# Binder design against ABC-three component system middle component 6

The target is ABC-three component system middle component 6, from Acinetobacter.

Target sequence: MLILTERNPETSLYYLGSEILKILSEQDGDLYLSEIYKLISKKNIIGLNRVILSLDWLFMIGLVEESEQGKITLCT

Starting binder: DEADEIEEEREERLAEELREAGAYEDLEKAEKAAEIALRLLRADPDIRRILAREGYDSPEELVEELRRLHIEALREAGIIPQ

In silico complex, binder last:
């Protein structure tokens, strides 16, 4: 089942987290969730729910924060 | 049937991923994560098109799915009672 192999937990959460951090570091500013999703979607077939799960993880470990009006930035 | 089995397996894997990440050590943190997710979804000018394409009728529907998965992971880890 090709769909099931695309959902490897180790690959999706940690990989997505690192990709989100790269995107935020490259943008010199803050981004909406949809902008992060679109940039990740250029490289990966991924559901919005998994992007949010990975992003929630980054929030809880303190690597990202909400800057204003739903925008996301790297935590300093 | 097979569709039900696939959906159950998907939900179990997502719950295990949350538990392994260690992001939600208690129910208070899981609720805070849901609140953050809802704010991000509601503030985003392009999100409704993405939600519709992904099969969600609203930001609340997606957040409720994530909340259920977070709570299930906490129960499996023994952090909150069954």
């Amino acid at each position: 089942m090709l769909i099931l192999t695309e959902r490897n937990p180790e690959t999706s959460l940690y990989y997505l987290g690192s990709e989100i951090l790269k995107i935020l570091s490259e943008q010199d500013g803050d981004l909406y969730l949809s902008e992060i999703y679109k940039l990740i979607s250029k490289k990966n077939i991924i559901g919005l729910n998994r992007v949010i799960l990975s992003l929630d993880w980054l929030f809880m470990i303190g690597l990202v924060e909400e800057s204003e009006q739903g925008k996301i930035t790297l935590c300093t | 049937d097979e569709a039900d089995e696939i959906e159950e397996e998907r939900e179990e894997r997502l719950a295990e991923e949350l538990r392994e990440a260690g992001a939600y050590e208690d129910l208070e943190k899981a609720e805070k994560a849901a609140e953050i997710a809802l704010r991000l979804l509601r503030a985003d000018p392009d999100i409704r098109r993405i939600l519709a394409r992904e099969g969600y009728d609203s930001p609340e529907e997606l957040v409720e799915e994530l909340r259920r998965l977070h709570i299930e992971a906490l129960r499996e880890a023994g952090i909150i009672p069954q």

All structures and outcomes here come from computational predictions of the binding interface, not from measurements.

## Trial 1: L14→E

L14, in the binder's first helix, lies against target R50 and L53. What L14→E does to predicted binding is strengthen it, so this variant becomes the incumbent.

E14 forms a salt bridge with R50, and binder A21 picks up target Y14. A carboxylate is probably a better neighbor for the positively charged arginine than leucine is.

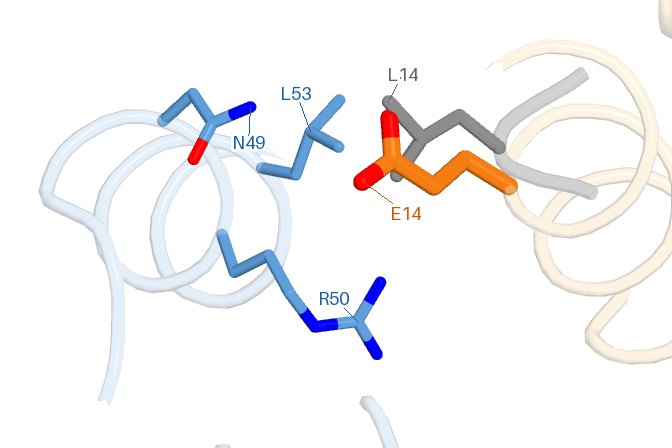
L14→E beside target N49, R50 and L53, with the old side chain in gray, the new one in orange and target residues in blue. Each close-up shows one of several predicted models, with close polar atoms joined by dashes; the text counts only contacts that most of the models share.

## Trial 2: D44→F and E65→Q

Binder loop residue D44 touches target Y32 and S34, hydrogen bonding to S34 and to the backbone of L33 and S34. E65, in helix 4, hydrogen bonds to target N49. Swap in both changes and the modelled binding ends up far weaker.

The variant has no reliable pose from which to read contacts. Phenylalanine cannot make aspartate's hydrogen bonds, which is a plausible cause, but this trial cannot separate the two changes.

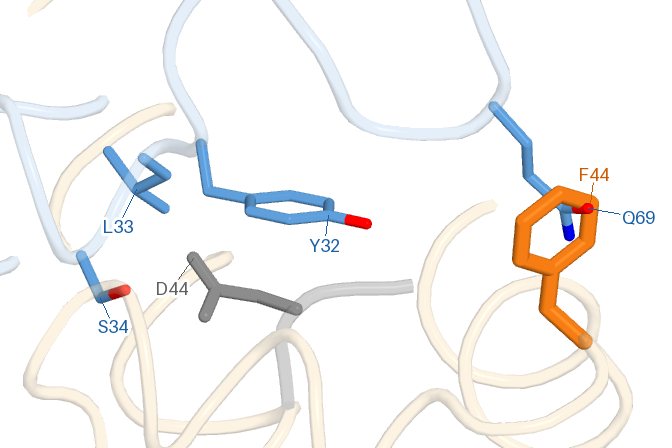
D44→F, with the variant laid onto the earlier design's pose, near target Y32, L33, S34 and Q69.

## Trial 3: E17→Y and A21→S

In helix 1, E17 forms a salt bridge with target R50, touches target L13 and hydrogen bonds to its backbone. A21 rests on target Y14 and hydrogen bonds to it through the binder backbone. In this variant, the predicted interaction is preserved, and the incumbent stays.

Y17 finds no lasting partner, and S21 keeps only the backbone bond. The E17 salt bridge seems dispensable, at least in this combination.

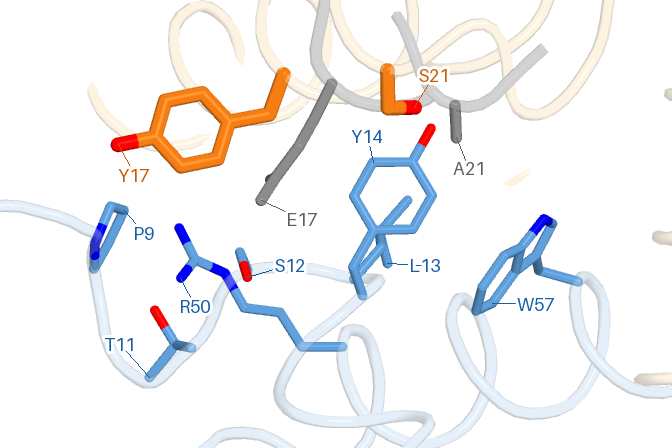
E17→Y and A21→S near target L13, Y14, R50 and W57.

## Trial 4: D44→M

This change alone replaces the aspartate that hydrogen bonds to target L33 and S34. Versus the incumbent, D44→M is predicted to be by far the weaker binder.

M44 touches target L33, S34, Y37 and L48 but makes none of those hydrogen bonds. The pose shifts, and binder E14 and E17 lose their salt bridges to target R50. Backbone NH groups and a serine hydroxyl suit a short carboxylate, and greasy contact is apparently no substitute.

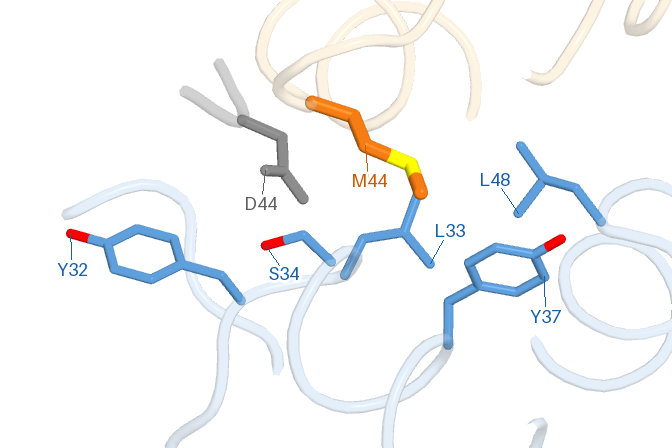
D44→M among target Y32, L33, S34, Y37 and L48.

## Trial 5: A33→V

Binder A33, in helix 2, sits against target D56 and M60. A33→V is expected to leave binding as is, and it is not kept.

Valine touches the same residues, suggesting room for a slightly larger side chain but little to gain from it.

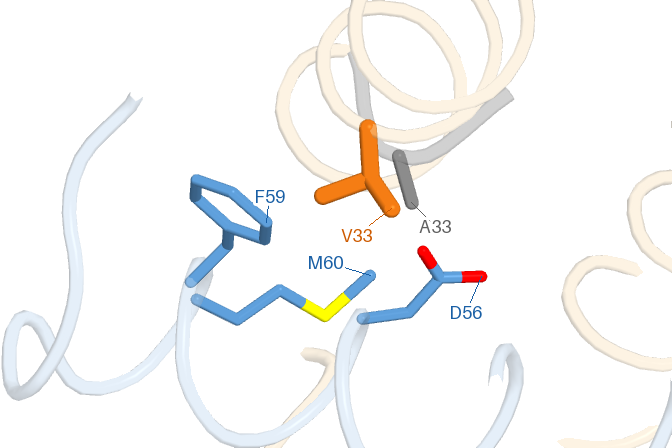
A33→V facing target D56, F59 and M60.

## Trial 6: E9→A and I36→V

E9, in helix 1, has no consistent target contact, while I36, in helix 2, leans on target F59. The binder bearing both changes is predicted to engage the target less tightly than the incumbent does.

A9 stays out of contact and V36 still reaches F59, so the local contacts do not explain the drop. Binder E14 and E17 lose their salt bridges to target R50, but neither change can be singled out as the cause.

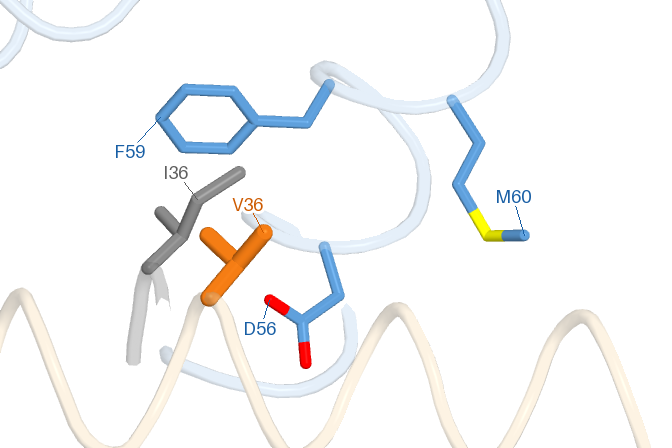
I36→V near target D56, F59 and M60.

## Trial 7: A43→V

A43, at the end of helix 2, touches target loop residue Q69. What A43→V does to computed binding is weaken it.

V43 meets target G70 instead, while binder E14, A23 and Y24 lose contacts with target R50, W57 and M60, respectively. Valine's branching close to the backbone may fit poorly at this helix end, though the distant losses have no clear explanation.

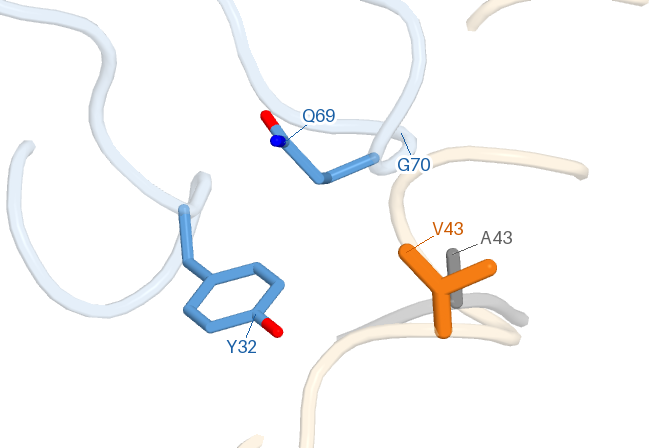
A43→V beside target Y32, Q69 and G70.

## Trial 8: I36→T

Binder I36, which rests on target F59, now changes by itself. Swap in I36→T and the binder is predicted to bind about like the incumbent, which stays.

Threonine keeps the F59 contact. The position evidently accepts a smaller, more polar side chain, so lost bulk here is an unconvincing explanation for trial 6.

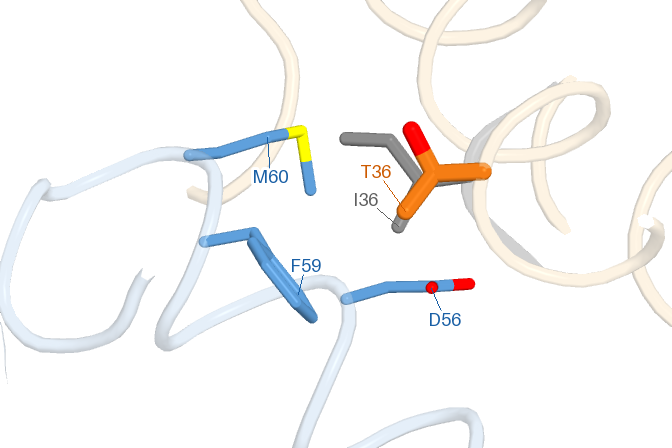
I36→T near target D56, F59 and M60.

## Trial 9: R13→L and D46→N

Binder R13, in helix 1, makes a backbone hydrogen bond to target R7, with their positive charges close together. D46, in helix 3, forms a salt bridge with target K38. In the double variant, the modelled interaction holds about steady, so the incumbent remains.

The new leucine has no stable contact, and N46 only grazes target S34. Relieving a repulsion may offset losing a salt bridge, or both may matter little.

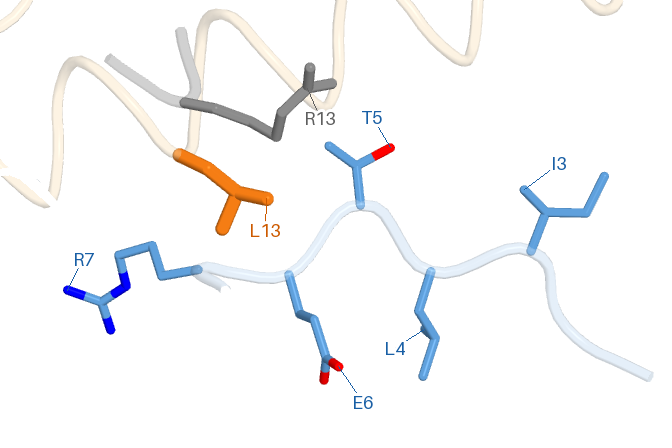
R13→L near target residues I3 through R7.

## Trial 10: A33→W

Binder A33, which touches target D56 and M60, now becomes the largest residue. Versus the incumbent, A33→W is predicted to be the weaker binder.

W33 adds contact with target F59, but binder E14 and E17 lose target R50, and E17 also loses target L13. Since valine is tolerated, the likely problem is that the bulky ring disturbs how the binder sits.

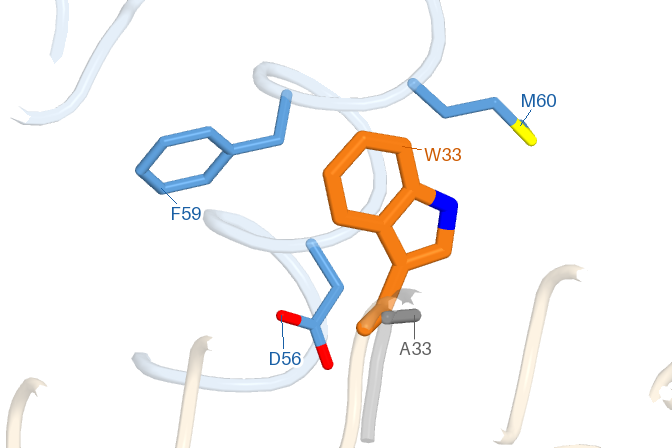
A33→W against target D56, F59 and M60.

## Trial 11: I6→V and E17→S

In helix 1, I6 has no regular partner on the target, while E17 contacts target L13 and R50. The pair of changes is expected to leave binding about where it is, and is not carried forward.

Neither new residue holds a target contact, and binder E14 also loses R50. As in trial 3, a neutral residue at 17 seems acceptable, and the R50 salt bridges do not look essential.

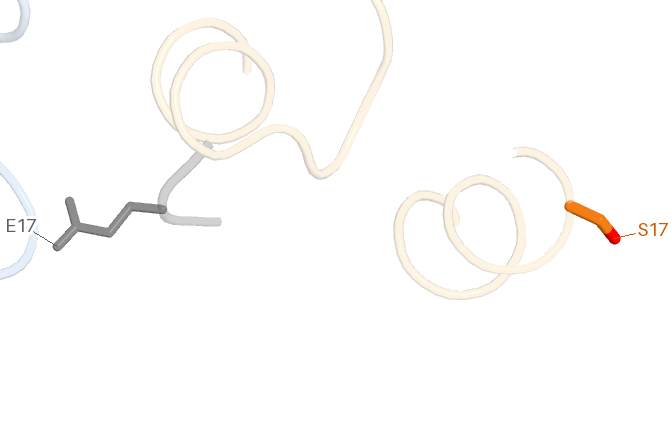
E17→S, with the old binder laid onto the new pose and no target residue close enough to draw.

## Trial 12: A21→L and E65→R

Binder A21 touches target Y14 and makes a backbone hydrogen bond to it, while E65 hydrogen bonds to target N49. The binder bearing both changes is predicted to engage the target far more tightly, and becomes the incumbent.

L21 reaches target L13, Y14 and W57, whereas R65 has no persistent contact in this model. Binder E14 gains a hydrogen bond to target N49, and H70 gains one to target D56. Leucine filling a hydrophobic patch is the natural reading, but neither change is tested alone.

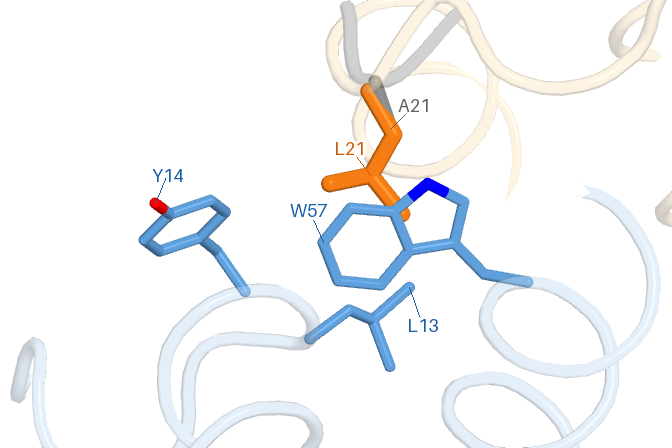
A21→L among target L13, Y14 and W57.

## Trial 13: L41→I

L41, in helix 2, nestles against target L33 and I52. What L41→I does to predicted binding is weaken it sharply.

I41 keeps I52 but loses L33, and binder K29 loses target M60. Isoleucine has the same atoms as leucine but branches nearer the backbone, so this site probably demands the right shape as well as hydrophobicity.

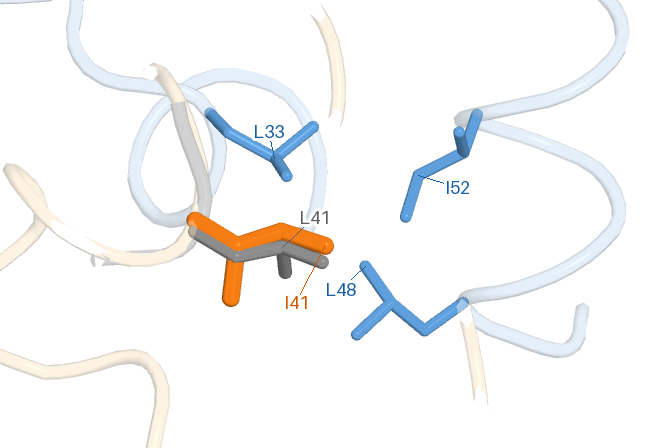
L41→I near target L33, L48 and I52.

## Trial 14: A37→I

Binder A37, in helix 2, only brushes target I52 and D56. Swap in A37→I and the modelled binding ends up stronger, making this the incumbent.

I37 sits against target I52, D56 and F59, and binder Y24 gains a hydrogen bond to D56, although binder L18 loses target L13 and L53. Isoleucine probably fills space that alanine leaves empty.

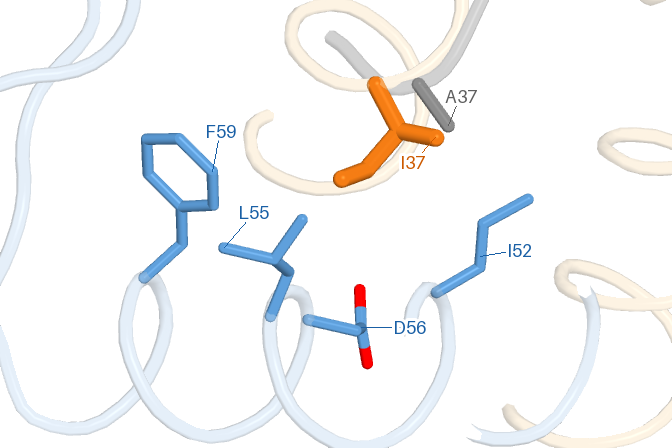
A37→I among target I52, L55, D56 and F59.

## Trial 15: A43→E

In the incumbent, A43 just skims target Y32, Q69 and G70. In the A43→E variant, the computed interaction is essentially unchanged, and the incumbent stays.

E43 touches G70 without finding a charged partner. Valine's earlier penalty is therefore unlikely to reflect size alone, though the surrounding binder has since changed.

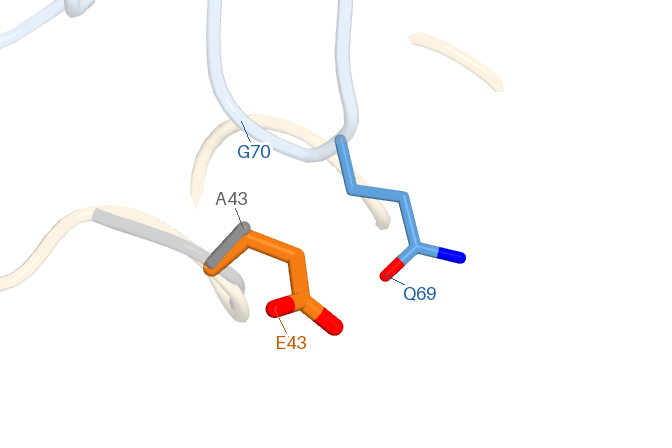
A43→E beside target Q69 and G70.

## Trial 16: K29→V

K29, in helix 2, lies along target M60 and hydrogen bonds to its backbone. Versus the incumbent, K29→V is predicted to be the weaker binder.

V29 still touches M60, but the hydrogen bond is gone. Lysine likely suits this spot because it offers both a greasy stem and an amine that reaches the backbone carbonyl.

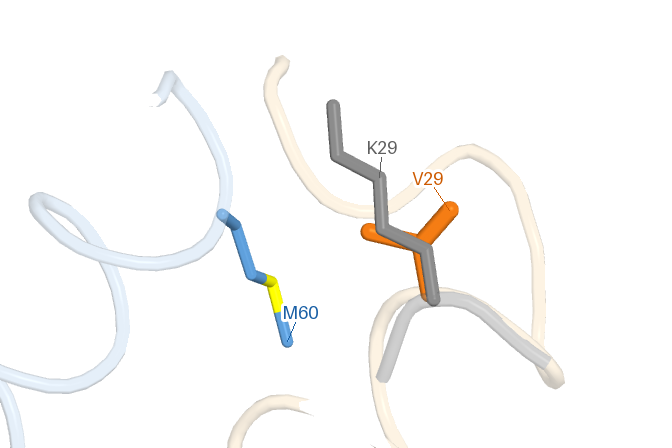
K29→V next to target M60.

## Trial 17: E17→K

Binder E17 touches target L13 and forms a salt bridge with target R50. E17→K is expected to weaken binding greatly.

K17 makes no lasting contact, binder E14 loses target N49 and L53, and L21 loses target L13. Neutral replacements were tolerated in paired changes on an earlier incumbent, so repulsion from R50 is a likelier cause than the missing salt bridge alone.

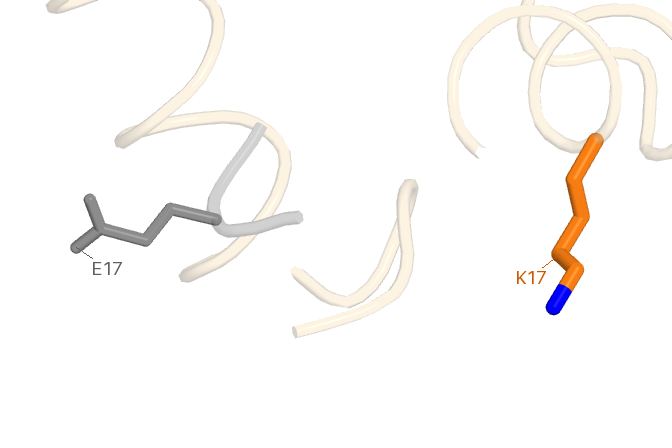
E17→K, with the old binder laid onto the new pose and no target residue near enough to show.

## Trial 18: A43→D

The change is again at A43, on the fringe of target Y32, Q69 and G70. The binder bearing A43→D is predicted to engage the target about as tightly as the incumbent, which is retained.

D43 only grazes Y32 and G70. Like glutamate, it seems to find little to interact with.

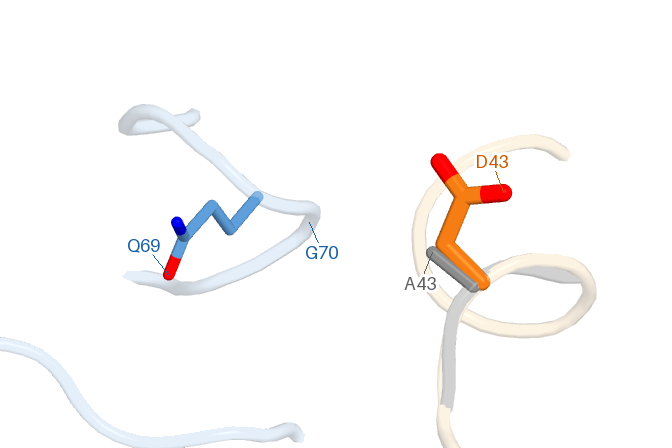
A43→D beside target Q69 and G70.

## The final design

The best design is the one from trial 14. It carries L14→E, A21→L, A37→I and E65→R, and is predicted to bind far better than the starting binder, with a confidently modelled interface.

Final binder: DEADEIEEEREEREAEELRELGAYEDLEKAEKAAEIILRLLRADPDIRRILAREGYDSPEELVERLRRLHIEALREAGIIPQ

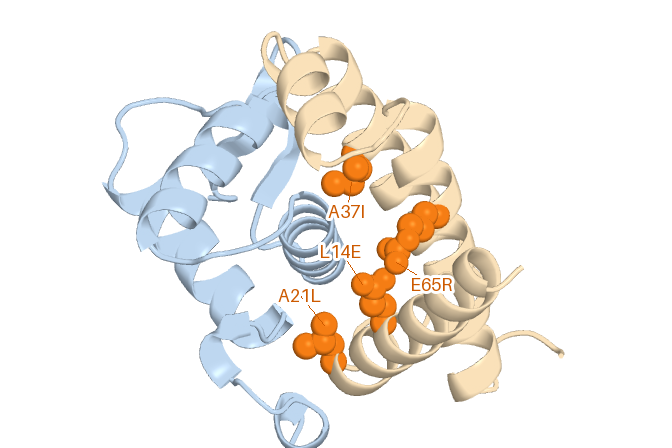
The final complex, with the target in pale blue, the binder in pale orange and side chains that differ from the start as orange spheres.

## What this target wants from a binder

The predictions favor a fitted hydrophobic center on binder helix 2: leucine at 41 against target L33 and I52, and isoleucine at 37 against target I52, D56 and F59. Binder L40 also covers F59, though it is never varied. Leucine at 21 suits the patch at target L13 and W57, but its predicted gain comes jointly with R65, which hydrogen bonds to target N49 in the final model.

Around that center, the predictions favor specific polar partners: aspartate at 44 for target L33 and S34, lysine at 29 for the target M60 backbone, and glutamate at 14 near target N49 and R50. Binder position 17 appears to accept acidic or neutral residues, 33 alanine or valine, 36 isoleucine or threonine, and 43 alanine or an acid.

They disfavor large hydrophobic residues at 44, lysine at 17, isoleucine at 41, tryptophan at 33, and valine at 29 or 43. Extra bulk appears to help where it fills a gap without displacing the interactions around it.